User: The target is the probable transcription termination protein NusA, or possibly one domain of it.

Target sequence: MGVTLDDDARQYLAAFEDVTGVDGRDCLVTGGDGDDDRHARSNVAVSRSQSRSNSNSNSNSGSGERDRRNGAASAASEKRLLIVVANGRMGEAIGPDGRTVKRFEDRVGMPVRLVEDADDPATFVANALAPAAVYNVTISENEDTVAYVEVADEDRGVAIGSNGRTIEAARRLAERHFDVDDVQLI

Starting binder: MSEFEREMARALRRRVRQLRRLRRRGRGDAAAVRYARSINYWQLRFMYREYPRDRPYIRRLIRRLRRQ

Backbone model:
């Protein structure tokens, strides 16, 4: 039944366990500029990709504008790791003041989001929307399987996340782990 | 500080404020327990660590949740 891990996922999970001492159950790489291109809009979009020169203008390197690079890349196009953490082990994985997960982020060079594993789809979906307060999850199994989630009103933005990244991660994981076709906030 | 850390810190502050508000309404712990159940257990543990003045109250809520 479980999920299939490719070699990159296994390497990330090994690093995760090495840094945190906690079993990771799954790992996905999300985000990045390529996601938009996957919608297969047209051959024109593909041609644009081919024109990319590798001469990434290092000639002006004296600037050292790390602040700008960090801000822009983090907000819009940066790749991220999504790690499913063994049930009951989130506190250890995060560590005091978040220092443990920060060490892992530093080691892999990208932001990390942690989701606590669960044995049932409703609990898993609630965990995937953390830290939002979730009062209820109802699984509807008509033709499509949809998780309807009641979050605290003040936490709806948290559940959606910046650029929808949190709810999209929840949708992706719920489909992957439990064949849930969608996650919707009521 | 990473995006996840900022999001977590904001959430913990919000949780503590809401629990303090529910405590002041004084109708026993039922509303506070319902709210505490709506958040992940690990969030309660971090609140316990980061908010020492609220520890006795948070510990009581955690005990109540474990009886479920």
């Amino acid at each position: 039944m479980g999920v299939t891990l490719d070699d990159d996922a296994r390497q990330y999970l090994a690093a995760f366990e090495d840094v945190t001492g906690v079993d990771g159950r799954d790992c996905l790489v999300t985000g990045g500029d390529g996601d938009d291109d996957r919608h297969a809009r047209s051959n024109v979009a593909v041609s644009r990709s081919q024109s990319r020169s590798n001469s990434n203008s290092n000639s002006n390197s004296g600037s050292g504008e790390r602040d700008r690079r960090n801000g822009a890349a983090s907000a819009a196009s940066e790749k991220r790791l999504l790690i499913v953490v063994a049930n009951g082990r989130m506190g250890e994985a995060i560590g005091p003041d978040g220092r443990t997960v920060k060490r892992f982020e530093d080691r892999v060079g990208m932001p990390v989001r942690l989701v606590e594993d669960a044995d049932d789809p409703a609990t898993f979906v609630a965990n995937a929307l953390a830290p939002a307060a979730v009062y209820n999850v109802t699984i509807s199994e008509n033709e499509d399987t949809v998780a309807y989630v009641e979050v605290a009103d003040e936490d709806r933005g948290v559940a959606i996340g910046s650029n929808g990244r949190t709810i999209e991660a929840a949708r992706r994981l719920a489909e992957r782990h439990f064949d849930v076709d969608d996650v919707q906030l009521i | 500080m990473s995006e996840f850390e900022r999001e977590m810190a904001r959430a913990l502050r919000r949780r503590v404020r809401q629990l303090r508000r529910l405590r002041r309404r004084g109708r026993g712990d039922a509303a506070a327990v319902r709210y505490a159940r709506s958040i992940n257990y690990w969030q309660l543990r971090f609140m316990y660590r980061e908010y020492p003045r609220d520890r006795p109250y948070i510990r009581r809520l955690i005990r109540r949740l474990r009886r479920q």

All structures and binding outcomes here come from computational prediction, not measurement.

The first candidate is E5L, in the binder's first helix. E5 lies against target K102, close to the like-charged E105. What happens?

Advisor: The swap is predicted to be beneficial and becomes the baseline. L5 rests on target G98 and V101, though binder E3 and F4 lose contacts with target R80 and I94. Leucine probably suits this nonpolar patch, and it removes the repulsion from E105.

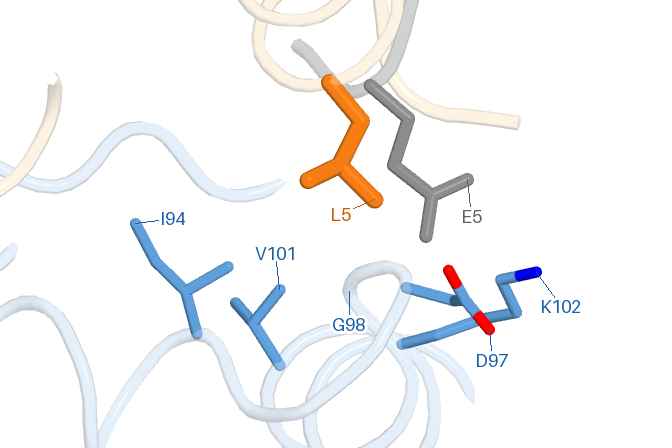
E5L near target G98, V101 and K102, with the old side chain gray, the new one orange and target residues blue. Dashes in these pictures mark polar contacts in a single prediction; the discussion ignores those that don't recur across predictions.

User: Next come E3N, L5F and E50N. E3 hydrogen-bonds to the target's S162 backbone and pairs with R165, L5 touches G98 and V101, and E50, in the third helix, sits near the like-charged D97.

Advisor: The set is predicted to be neutral, so the baseline stays. F5 spreads over target I94, D97 and G98, while N3 only grazes E105 and N50 only grazes D97. The lost salt bridge may offset the relieved repulsion.

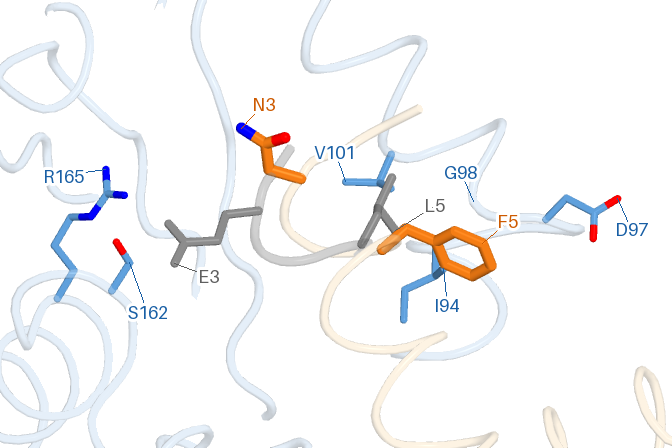
L5F and E3N with target I94, D97, G98, S162 and R165.

User: What about M1V, E3Q and F4M? M1 just brushes target K102, E3 holds S162 and R165, and F4 lies against the strand residues R113 and L114.

Advisor: These are expected to hurt and are dropped. V1 gains target V101, K102, E105 and V112, but Q3 has no lasting partner and M4 keeps only R113. Binder S2 also loses its hydrogen bond to target E105. Losing the charge or the ring could be responsible, but the effects cannot be separated.

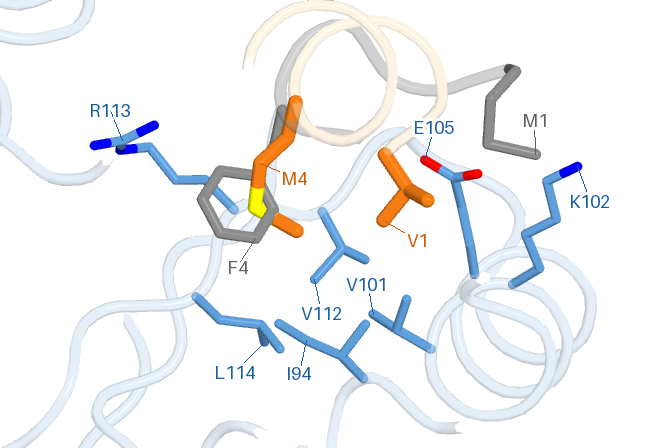
F4M and M1V with target V101, K102, E105, R113 and L114.

User: And F4Y alone, where the ring meets target R113 and L114?

Advisor: It is predicted to be deleterious, so F4 stays. Y4 touches the same residues, and binder E3 even regains its salt bridge with target R80, so the contacts do not explain the result. The hydroxyl may be costly to bury without a partner.

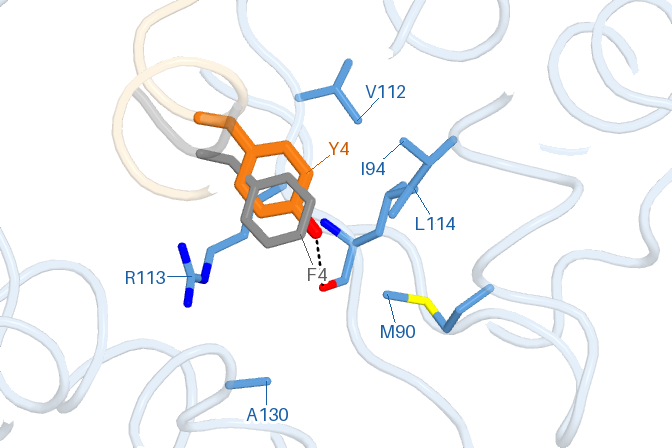
F4Y with target I94, R113 and L114.

User: How do L5A, M8L and R45E fare? L5 covers target G98 and V101, M8 touches I94, and R45, in the third helix, has no consistent contact.

Advisor: Together they are expected to help, and all enter the baseline. A5 merely skims target G98, L8 keeps I94, and E45 still has no partner. Elsewhere, binder F4 reaches I94, S2 meets K102, and E3 trades R165 for R80. The first helix may settle better around target I94, though no single swap can take the credit.

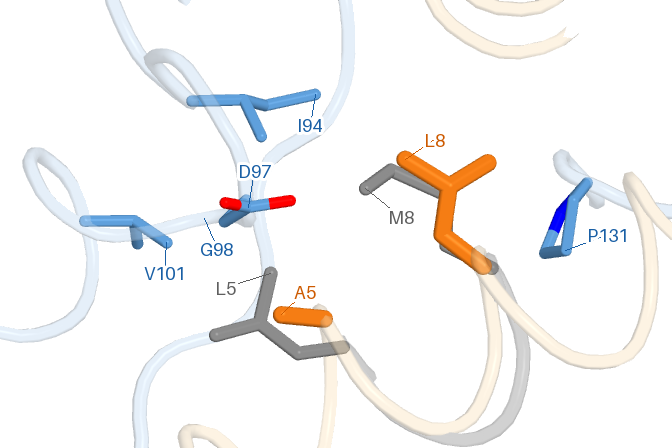
L5A and M8L with target I94, G98 and V101.

User: Now S38A, in the second helix. S38 lies along target A133, V134 and Y135, with a backbone-to-backbone hydrogen bond to V134.

Advisor: The prediction is neutral, and the swap is not kept. A38 preserves all of those contacts, although binder E7 slips off target P131. Since the bond uses the main chain, the serine hydroxyl is probably dispensable.

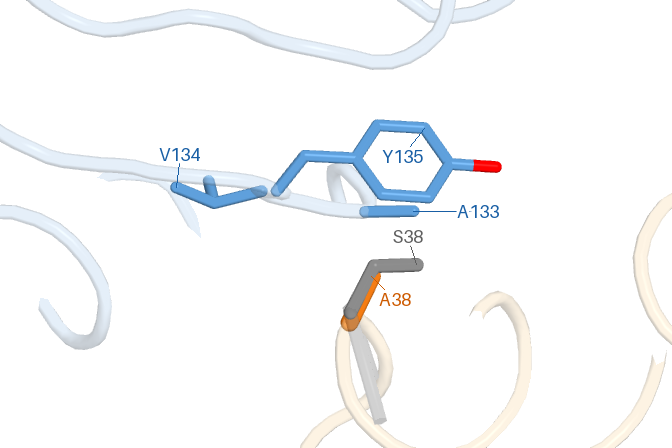
S38A with target A133, V134 and Y135.

User: What do L8I, N40P and F46Q do? L8 touches target I94, the loop residue N40 hydrogen-bonds to N127, and F46 covers G91 and I94.

Advisor: The combination is predicted to be deleterious and is discarded. I8 keeps target I94, but P40 hardly reaches A130, Q46 only brushes I94 and G95, and binder W42 loses A130. Proline cannot reproduce the asparagine's hydrogen bond, and glutamine is a poor cover for a nonpolar surface, so either may contribute.

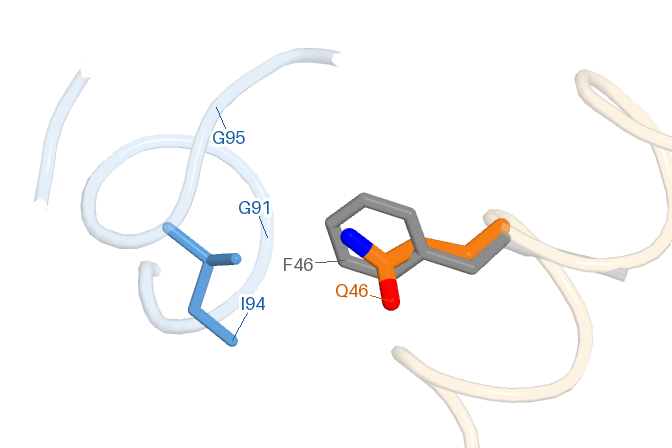
F46Q with target G91, I94 and G95.

User: Consider E7V with R14Q. E7 pairs with target R113 and touches P131, while R14 pairs with D155.

Advisor: No real change is predicted, and the baseline holds. Both salt bridges vanish, with V7 keeping target P131 and Q14 just grazing E154. Binder E3 regains target R165, which may compensate, or the lost pairs may be worth little in water.

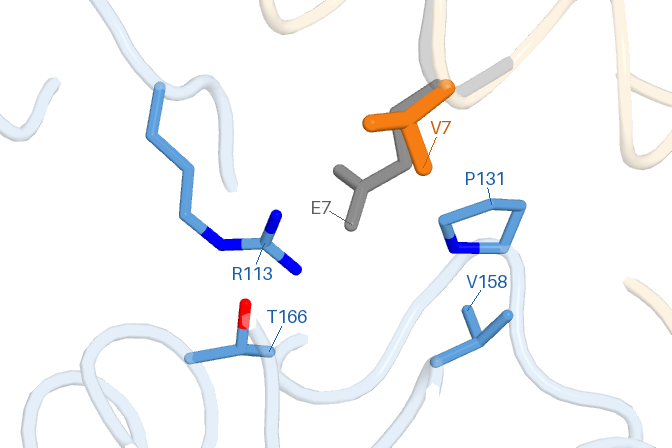
E7V with target R113, P131 and V158.

User: And F4W? F4 now sits against target I94, R113 and L114.

Advisor: Tryptophan is expected to hurt, so it is left out. W4 reaches the same residues, but binder S2 loses target K102 and W42 loses A130. The larger ring may nudge the binder out of position.

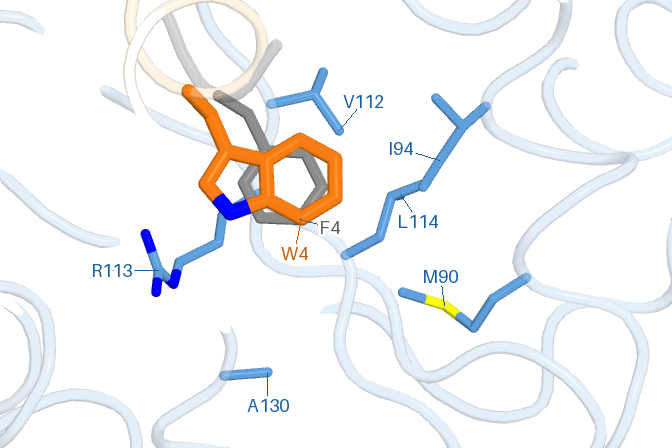
F4W with target I94, R113 and L114.

User: Next are E7W and S38I. E7 meets target R113 and P131, and S38 lies along A133 to Y135, bonded to the V134 backbone.

Advisor: This pair is predicted to be strongly deleterious and is dropped. W7 touches target R113, A130, P131 and V158, but the salt bridge is gone, and I38 lacks the backbone bond. Binder L8 and W42 also lose target I94 and A130. Since valine at 7 and alanine at 38 are tolerated, bulk at one or both sites probably pries the surfaces apart.

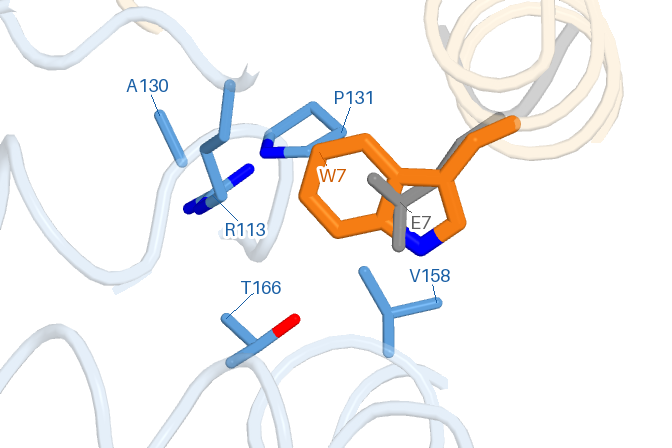
E7W with target R113, A130, P131 and V158.

User: What does F4Y do on the present baseline, where F4 touches target I94 as well as R113 and L114?

Advisor: Here it is predicted to be neutral, and F4 remains. Y4 exchanges target I94 for V101, keeps R113 and L114, and hydrogen-bonds to the L114 backbone. That bond, absent in the earlier tyrosine candidate, may repay the cost of burying the hydroxyl.

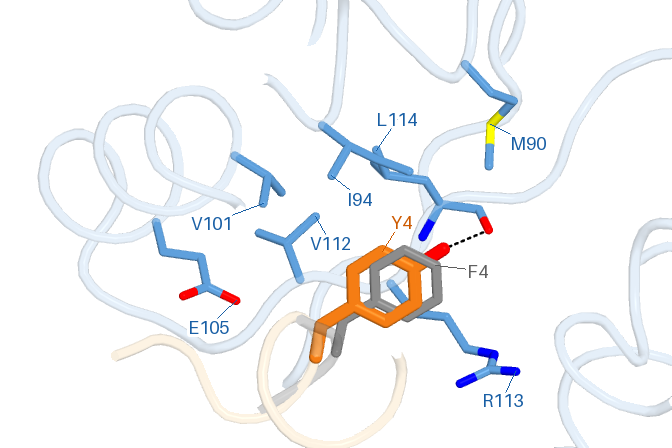
F4Y with target I94, V101, R113 and L114.

User: How about R15H and Q18R, further along the first helix? R15 hydrogen-bonds to the target's P131 backbone and pairs with D155, while Q18 has no regular partner.

Advisor: The pair is predicted to be beneficial and forms the new baseline. H15 keeps the P131 bond but gives up D155, and R18 forms a salt bridge with target E154. Binder E3 regains target R165 and Y35 meets A133, while Q43 loses its bond to P131. Reaching further along the acidic patch plausibly helps, though neither swap appears alone.

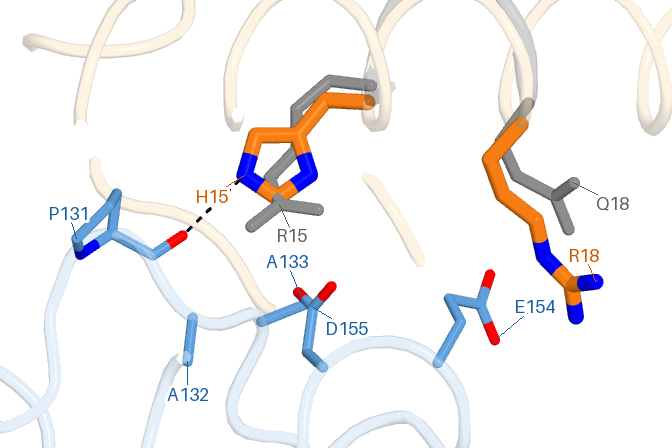
R15H and Q18R with target P131, E154 and D155.

User: Take F4Y, A30R and S38A together. F4 touches target I94, R113 and L114, A30 makes no stable contact, and S38 lines A133 to Y135.

Advisor: They are expected to make little difference and are not adopted. Y4 bonds to the target's L114 backbone but leaves I94, R30 finds no partner, and A38 keeps the serine's contacts. Binder R34 gains a salt bridge with target E150 as E3 loses R165, so the changes may balance.

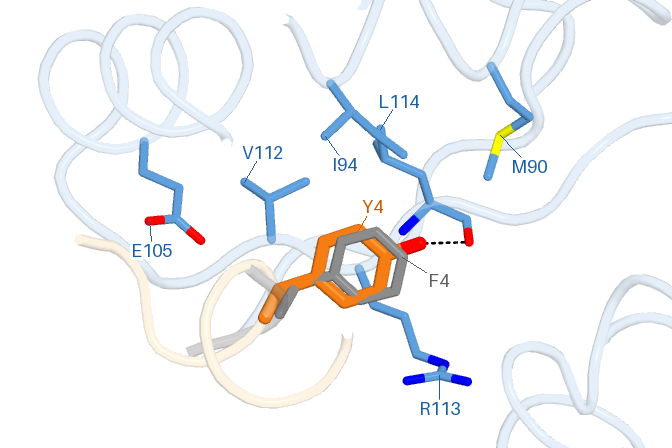
F4Y with target I94, R113 and L114.

User: And F4Y with A9R? F4 has those same neighbors, and A9 does not reliably touch the target.

Advisor: The predicted effect is neutral, leaving the baseline unchanged. Y4 again trades target I94 for V101 and bonds to the L114 backbone. R9 engages nothing consistently, so its charge probably adds little.

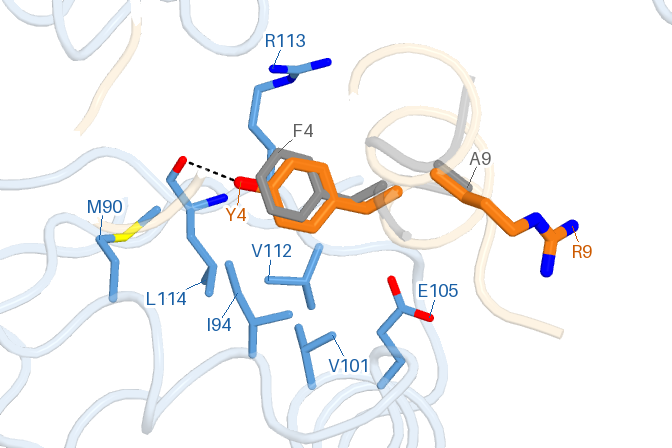
F4Y and A9R with target I94, V101, R113 and L114.

User: What about Y35F with S38A? Y35 rests on target A133, and S38 runs along A133 to Y135.

Advisor: These too are predicted to be neutral and are not carried forward. F35 and A38 keep the old contacts, including the backbone bond to target V134, and binder L8 picks up P131. Neither hydroxyl seems necessary.

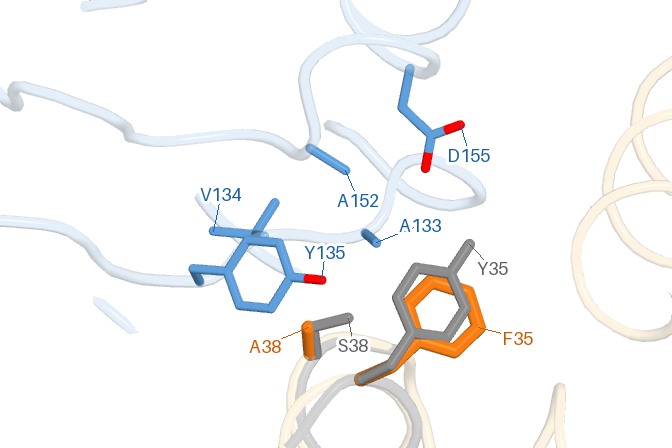
S38A and Y35F with target A133, V134 and Y135.

User: Which design is best overall?

Advisor: It is the baseline reached with R15H and Q18R, carrying E5A, M8L, R15H, Q18R and R45E relative to the start. It is predicted to be far better than the starting binder, with a confidently modelled interface.

Final binder: MSEFARELARALRRHVRRLRRLRRRGRGDAAAVRYARSINYWQLEFMYREYPRDRPYIRRLIRRLRRQ

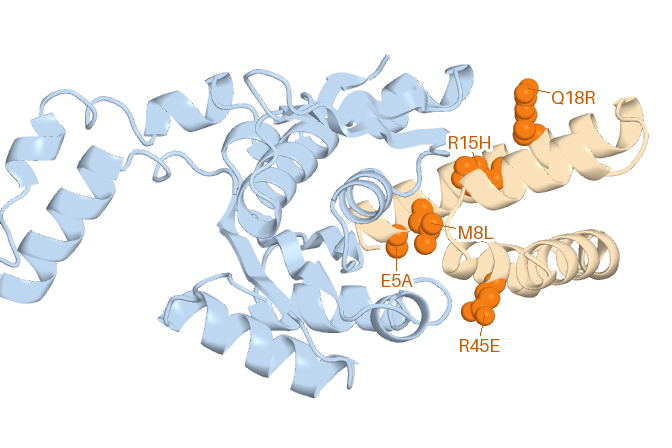
The final complex, with the target pale blue, the binder pale orange and side chains that differ from the start as orange spheres.

User: What does this target want from a binder?

Advisor: The predictions favor nonpolar cover around target I94, supplied by binder F4, L8, W42 and F46. Phenylalanine suits position 4, where tyrosine is at best neutral and tryptophan is expected to hurt. Position 5 appears to prefer leucine or alanine to an acid near target E105.

Along target P131 to Y135, they favor a close fit: binder A11 against P131, a hydrogen-bond donor at 15, and serine or alanine at 38, preserving the backbone bond to V134. Binder N40 adds a bond to target N127.

Complementary charges surround this core. Binder R14, R18 and R21 face target D155 and E154, while E3 and E7 face R80, R165 and R113, though the bridges from 7 and 14 appear expendable.

The predictions argue against bulky residues at 7 and 38 together, and against losing the N40 hydrogen bond along with the F46 ring. Arginines that reach no partner show no predicted benefit.